# Side-chain swaps in a minibinder for replication protein A

The target is the replication protein A 70 kDa DNA-binding subunit from ants (Formicidae).

Target sequence: MYNLTEGALEKIMRDIDVPNPVLQVLSYKKLPRNANKDGSGNDRFRLLISDGQKLNSFTMLSAQLNDLITKNILNDYAICEITKYFMSSVYNNGEYKRVMLILDMEVLVSGDQVGNKIGNPTNIEMKP

Starting binder sequence: SKEEYERLVKELEEAYDEFFKLVDELEEALEKGADKEAAKELAFKIYQLFERRDELEELIEKFQ

Here is the predicted structure of the unmutated complex.
């Protein structure tokens, strides 16, 4: 039985603080870098996260947490407690957009054990 | 044109480079206890670059 903090994403995107939300990381994608670069700097991963009701794909992982991915501790469908995050809203082209950065988290249940998407979450609509 | 394609690719690479740099700056600032306004300013710049990257990727895909 996995208890996600349902409604957390909608609150976070409205600038309402949700302490230590428990979310599912559905997948991640490594952001592309110039292949000719000398390899300096940190890789960045973009996460698709779910609270069981809503999804958000505009979330980045702190580089300090990259080891969770490279050591396969964080994997598809993992359930995580987000212990520190930053979120800021940005107004662009008549819409509010959200930039979220996960600064610290703990993997509670490996994605291998969860095995699937919890619920049927939909994208967050950010209309005034 | 080939020149426009190459220009767009170079601009995309520069946007990615700056994007990664600004995200590193935001992360460091937050770890050092930067105030909310400083972090919001960095977040705004990061979002602008992310949007520019999306625009450039769409333009480049149209050449393919």
């Amino acid at each position: 039985m996995y208890n996600l903090t349902e409604g957390a994403l909608e609150k976070i995107m409205r600038d309402i603080d949700v302490p230590n939300p428990v979310l599912q990381v559905l997948s991640y994608k490594k952001l592309p870098r110039n292949a000719n670069k000398d390899g300096s700097g940190n890789d960045r991963f973009r996460l698709l996260i779910s609270d069981g009701q809503k999804l958000n794909s505009f979330t980045m992982l702190s580089a300090q947490l990259n080891d969770l991915i490279t050591k396969n501790i964080l994997n598809d469908y993992a359930i995580c407690e987000i212990t520190k995050y930053f979120m800021s809203s940005v107004y662009n082209n008549g819409e509010y957009k959200r930039v979220m950065l996960i600064l610290d988290m703990e993997v509670l249940v490996s994605g291998d054990q969860v095995g699937n998407k919890i619920g049927n979450p939909t994208n967050i609509e950010m209309k005034p | 044109s080939k020149e426009e394609y190459e220009r767009l690719v170079k601009e995309l690479e520069e946007a990615y480079d700056e994007f990664f740099k600004l995200v590193d700056e935001l992360e460091e600032a937050l770890e050092k206890g930067a105030d909310k306004e400083a972090a919001k300013e960095l977040a705004f710049k990061i979002y602008q670059l992310f949007e520019r990257r999306d625009e450039l990727e769409e333009l480049i895909e149209k050449f393919q």

All structures and binding effects described here are computed, and none has been measured.

1. Q: What does lysine in place of Glu27, on the binder's first helix, do? A: Predicted binding is sharply reduced. The glutamate forms a salt bridge with target Arg44 and hydrogen bonds with target Ser62 and the Ala63 backbone. With lysine, the binder cannot be placed reliably, perhaps because its positive charge repels the arginine. The starting design remains the parent sequence, the best so far and the basis for the next candidate.

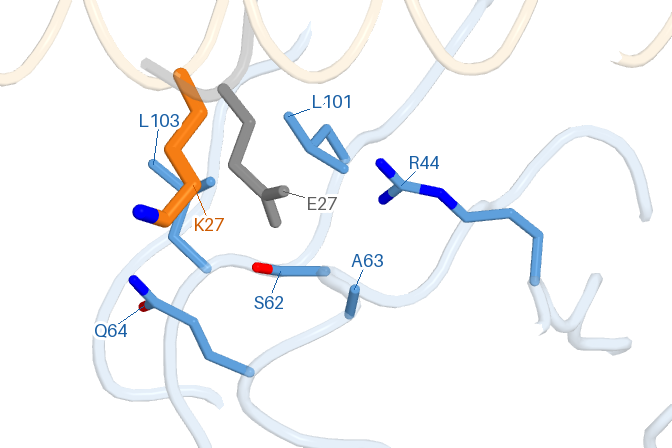
Lysine (orange) in place of binder Glu27 (gray), with target residues including Arg44, Ser62 and Ala63 in blue. These views use one predicted model apiece and draw its polar contacts as dashes; a bond that most other predictions lack is treated as absent in the text.

2. Q: How does tyrosine in place of Phe20, on the first helix, fare? A: Predicted binding is essentially unchanged, and the swap is not kept. Phenylalanine rests against target Leu31, Pro32, Arg33 and Arg44. Tyrosine trades Pro32 for target Asp43 and adds a hydrogen bond to the Leu31 backbone, suggesting that the shared aromatic ring does most of the work.

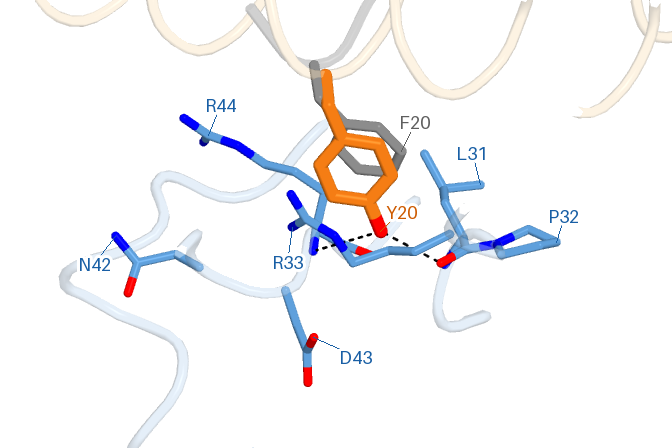
Tyrosine in place of binder Phe20, beside target Leu31, Pro32, Arg33, Asp43 and Arg44.

3. Q: What about arginine in place of Lys36, on the second helix? A: The swap is predicted to be tolerated, with no real gain, so the parent sequence stays. Both side chains are long and positively charged, and neither keeps a lasting contact with the target in this comparison.

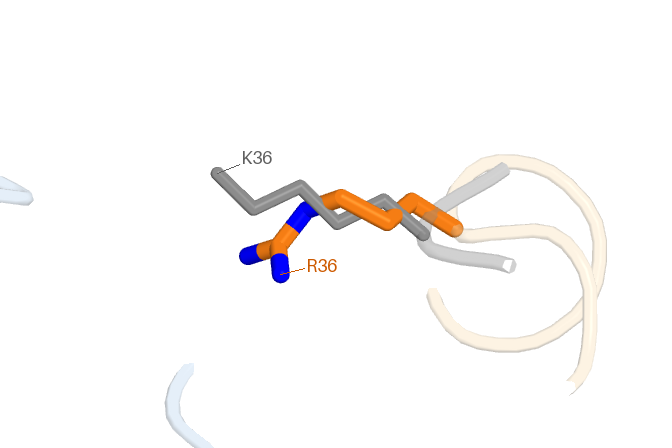
Arginine in place of binder Lys36, with no target residue near enough to show.

4. Q: What follows from aspartate in place of Lys40, on the second helix? A: Predicted binding is improved, and this candidate becomes the parent sequence. Lysine only grazes target Phe86 and Ser88, whereas aspartate hydrogen-bonds to Ser88. A short hydrogen-bond acceptor may suit this loop better. Farther away, binder Glu13 gains a hydrogen bond to target Asn36, and binder Tyr16 meets target Arg33 and Asn34.

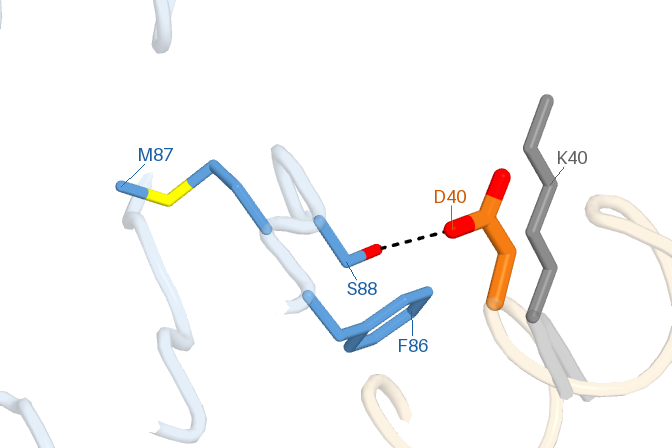
Aspartate in place of binder Lys40, near target Phe86, Met87 and Ser88.

5. Q: What happens with aspartate in place of Glu27? A: Predicted binding holds about level, and glutamate stays. Though one carbon shorter, aspartate preserves the salt bridge to target Arg44 and the hydrogen bonds to Ser62 and the Ala63 backbone, and also touches target Leu101. Either acid apparently reaches the same partners.

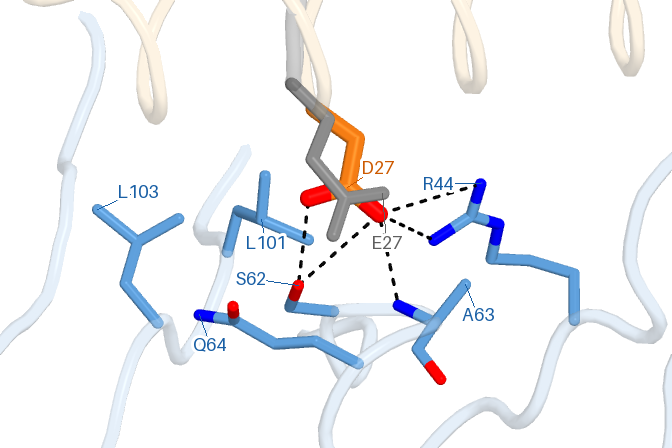
Aspartate in place of binder Glu27, with target Arg44, Ser62, Ala63 and Leu101.

6. Q: How does the binder respond to tyrosine in place of Asp24, on the first helix? A: The swap is computed to be roughly neutral and is left behind. Aspartate forms a salt bridge with target Arg44, which tyrosine hardly reaches. That charge pair seems dispensable, although new hydrogen bonds from binder Lys36 and Asp40 to target Ser89 could offset its loss.

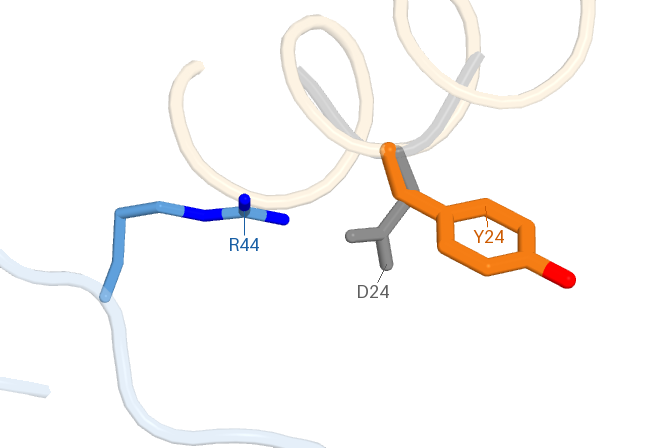
Tyrosine in place of binder Asp24, next to target Arg44.

7. Q: What comes of isoleucine in place of Asp17, on the first helix, together with serine in place of Ile46, on the second? A: The pair is predicted to be very damaging, and neither is kept. Ile17 still touches target Asn34 but loses aspartate's hydrogen bond to it and the salt bridge to target Lys37. Binder Ile46 brushes target Phe58 and Met60, while serine brushes Val99. Losing hydrophobic bulk at position 46 might loosen the binder's own packing, but the two effects cannot be separated.

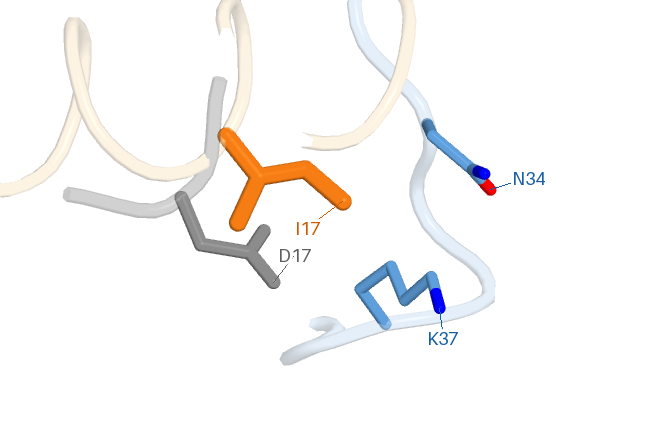
Isoleucine in place of binder Asp17, near target Asn34 and Lys37.

8. Q: What does lysine in place of Ala39, on the second helix, do? A: Predicted binding is reduced, so alanine stays. Both residues lie against target Phe86, but a long, charged side chain may fit poorly beside that ring. The distant contacts that binder Glu13 and Tyr16 gained in candidate 4 also disappear.

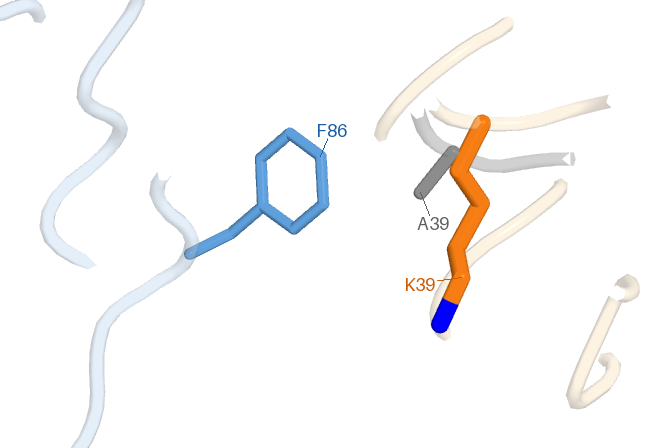
Lysine in place of binder Ala39, beside target Phe86.

9. Q: How does glutamine in place of Asp24 fare? A: It leaves predicted binding about the same, and the parent sequence stands. The neutral amide gives up the salt bridge and makes only glancing contact with target Arg44. Like the tyrosine result, this suggests that binder position 24 does not need a charge.

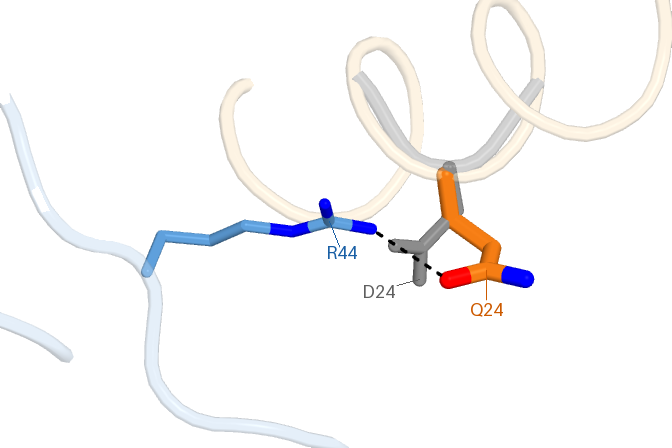
Glutamine in place of binder Asp24, with target Arg44.

10. Q: What about phenylalanine in place of Ala39? A: This swap is computed to be highly unfavorable and is dropped. The ring keeps alanine's contact with target Phe86 and adds target Ser88, so touching more of the target does not ensure a gain. With lysine also unfavorable, the likely reading is that a small residue lets the second helix sit properly against the target.

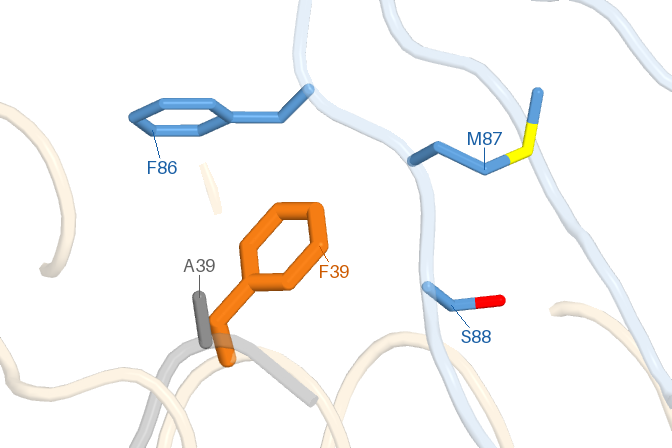
Phenylalanine in place of binder Ala39, near target Phe86, Met87 and Ser88.

11. Q: What happens with phenylalanine in place of Tyr16 and glutamine in place of Leu26, both on the first helix? A: Predicted binding is greatly reduced, and the parent sequence is retained. The ring at position 16 shifts from target Pro32, Arg33 and Asn34 to Leu31 and Pro32. Binder Leu26 nestles against target Phe86 and Leu101, whereas polar glutamine finds no stable partner. That lost hydrophobic contact is a plausible cause, though neither swap is tested alone.

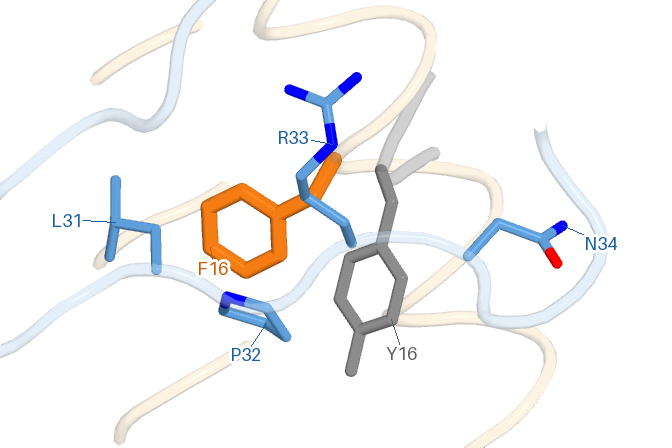
Phenylalanine in place of binder Tyr16, along target Leu31, Pro32, Arg33 and Asn34.

12. Q: What follows from phenylalanine in place of Glu27? A: It is predicted to be tolerated, without an advantage, and is not carried forward. Glutamate's salt bridge and hydrogen bonds vanish, but the ring lies against target Arg44, Met60, Leu61, Ser62, Leu101 and Leu103. This patch has both polar and hydrophobic groups, so broad packing can apparently stand in for the polar bonds.

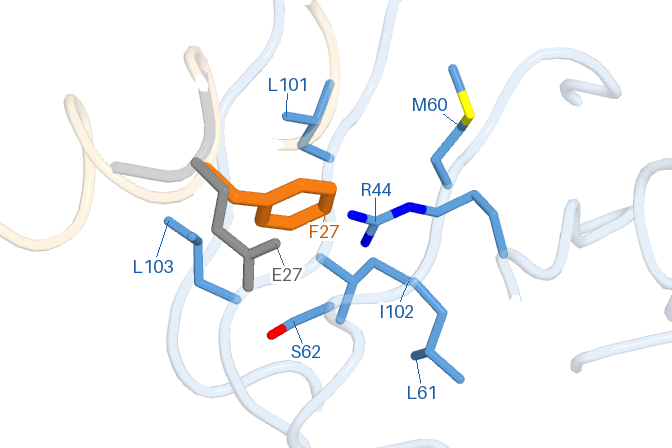
Phenylalanine in place of binder Glu27, among target Arg44, Met60, Leu61, Ser62, Leu101 and Leu103.

13. Q: And glycine in place of Glu27? A: The swap is predicted to be severely damaging, so glutamate remains. No dependable bound arrangement emerges. Glycine can supply neither the acid's bonds to target Arg44, Ser62 and Ala63 nor an aromatic ring's packing, and its flexibility may also weaken the helix.

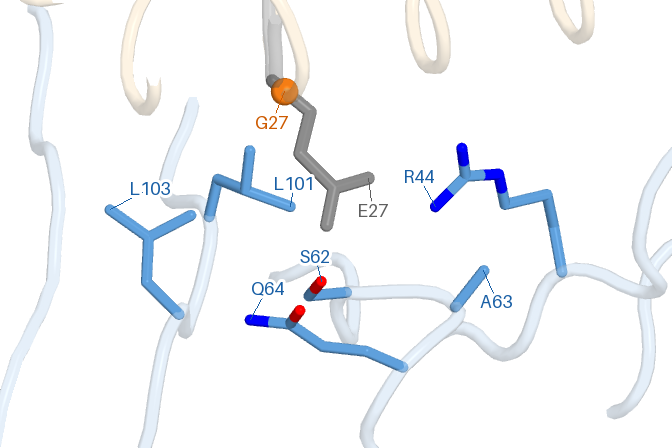
Glycine in place of binder Glu27, with target Arg44, Ser62 and Ala63.

14. Q: How does tryptophan in place of Asp40 fare? A: Predicted binding is much reduced, and aspartate is kept. The hydrogen bond to target Ser88 gives way to one with the Ser89 backbone, while binder Glu13 and Tyr16 lose contacts. Since aspartate outperforms both lysine and tryptophan, this spot may prefer a compact side chain, a negative charge or both.

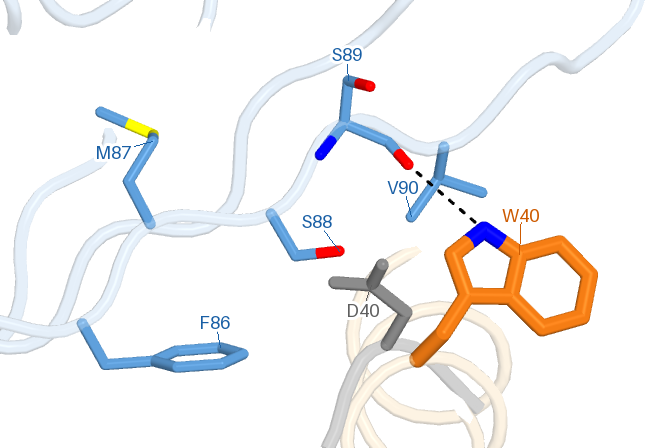
Tryptophan in place of binder Asp40, beside target Phe86, Ser88, Ser89 and Val90.

15. Q: What comes of valine in place of Lys21, on the first helix, together with tryptophan in place of Phe50, on the second? A: The pair is computed to be favorable, and both enter the parent sequence. Neither residue at position 21 holds a contact with the target. Tryptophan keeps phenylalanine's contacts with target Arg46 and Phe58 and extends to Met60. Its larger ring may cover this surface better, but neither swap can be credited alone. Elsewhere, binder Glu31 and Lys36 gain hydrogen bonds to target Gln64 and Ser89, respectively, and binder Asp40 trades its bond to Ser88 for packing.

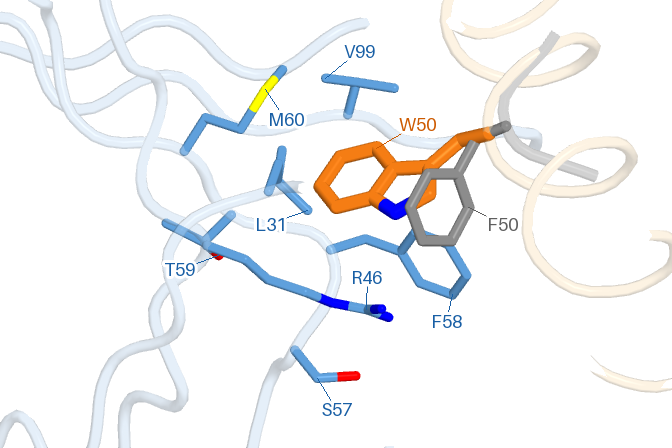
Tryptophan in place of binder Phe50, near target Arg46, Phe58 and Met60.

16. Q: What does alanine in place of Asp17 do? A: The swap is predicted to be advantageous and joins the parent sequence. Aspartate has a hydrogen bond to target Asn34 and a salt bridge to target Lys37, while alanine has no persistent partner, so the contacts do not explain the gain. Alanine's strong tendency to form helices is one possible reason.

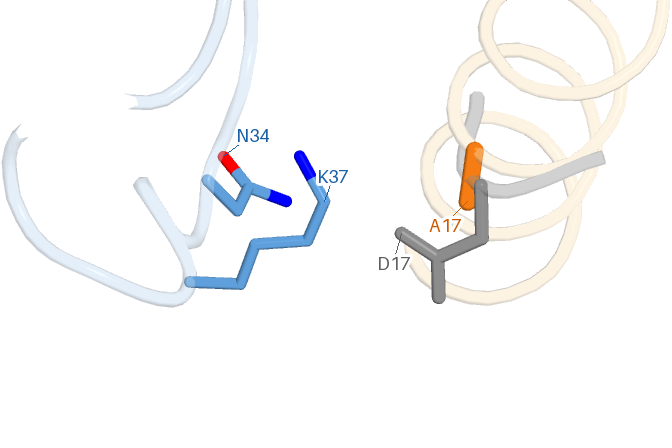
Alanine in place of binder Asp17, with target Asn34 and Lys37.

17. Q: What about histidine in place of Tyr47, on the second helix? A: Predicted binding barely moves, and tyrosine stays. Both rings touch target Lys97 and Val99, with histidine exchanging target Lys127 for Arg98. Binder Glu51 also gains a salt bridge to Lys97. The smaller ring appears to do a comparable job.

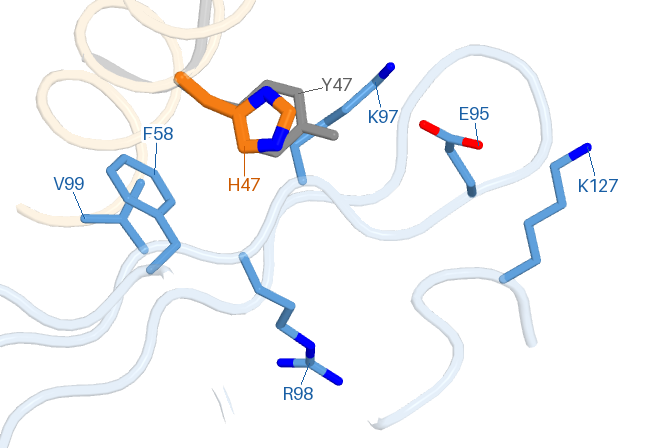
Histidine in place of binder Tyr47, among target Lys97, Arg98, Val99 and Lys127.

18. Q: What happens with lysine in place of Phe44, on the second helix? A: This candidate is computed to be unfavorable and is set aside. Phenylalanine spans target Val90, Asn92 and Lys97, but lysine retains only Val90. A flat ring probably covers this loop better than a flexible chain, whose charge may also repel target Lys97.

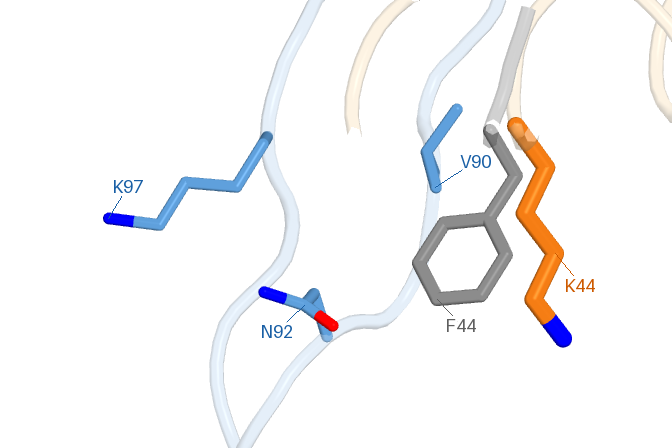
Lysine in place of binder Phe44, beside target Val90, Asn92 and Lys97.

19. Q: How does lysine in place of Ala39 fare now that the parent sequence carries Val21, Trp50 and Ala17? A: Once again predicted binding is reduced, and alanine stays. Contact with target Phe86 persists, but binder Leu26 loses target Leu101, and binder Lys36 loses its hydrogen bond to the target's Met87 backbone. A penalty in both backgrounds points to a local preference for a small residue.

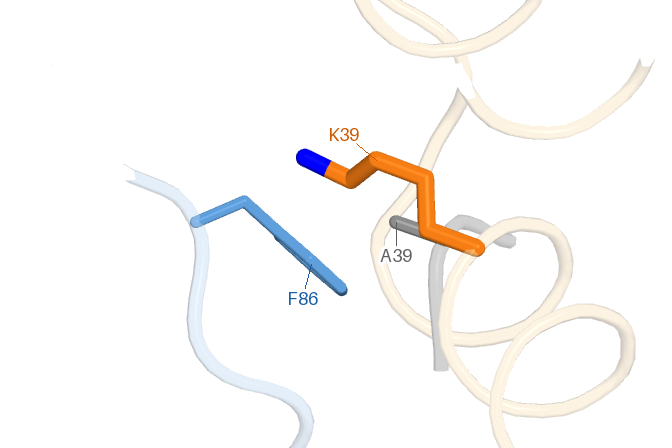
Lysine in place of binder Ala39, next to target Phe86.

The best design overall is candidate 16, whose predicted binding is greatly improved over the start and whose interface is modelled with confidence. It carries alanine in place of Asp17, valine in place of Lys21, aspartate in place of Lys40 and tryptophan in place of Phe50.

Final binder sequence: SKEEYERLVKELEEAYAEFFVLVDELEEALEKGADKEAADELAFKIYQLWERRDELEELIEKFQ

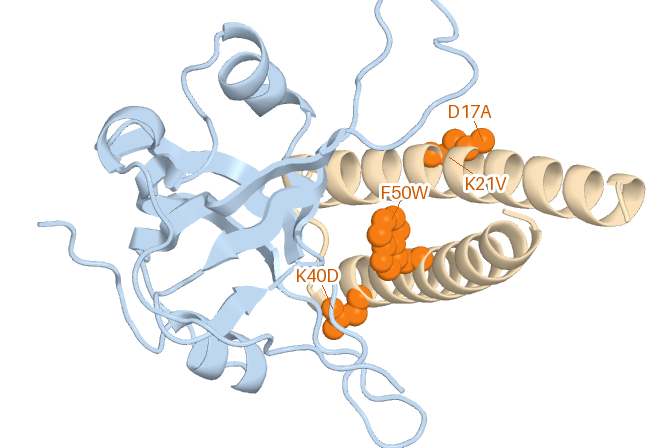
The final complex, with the target in pale blue, the binder in pale orange and side chains that differ from the start as orange spheres.

For this target, the predictions favor a largely hydrophobic face across both helices. On the first, binder Tyr16, Phe19 and Phe20 gather around target Leu31, with tyrosine also accepted at position 20, while binder Leu26 and Leu30 cover target Phe86, Leu101 and Leu103. Binder position 27 needs a side chain that engages the patch around target Arg44 and Ser62, either an acid or a phenylalanine ring. Position 24 can do without its salt bridge, and position 17 does better with alanine than aspartate.

On the second helix, the predictions favor a small alanine at 39 against target Phe86, aspartate at 40 beside target Ser88 and Ser89, and rings at 44, 47 and 50. These are phenylalanine by target Val90, tyrosine or histidine by target Lys97 and Val99, and tryptophan by target Arg46 and Phe58, the last tested only alongside binder Val21. They argue against lysine or glycine at 27, long or bulky side chains at 39 and 40, and lysine at 44, as well as the binder pairings of Ile17 with Ser46 and Phe16 with Gln26.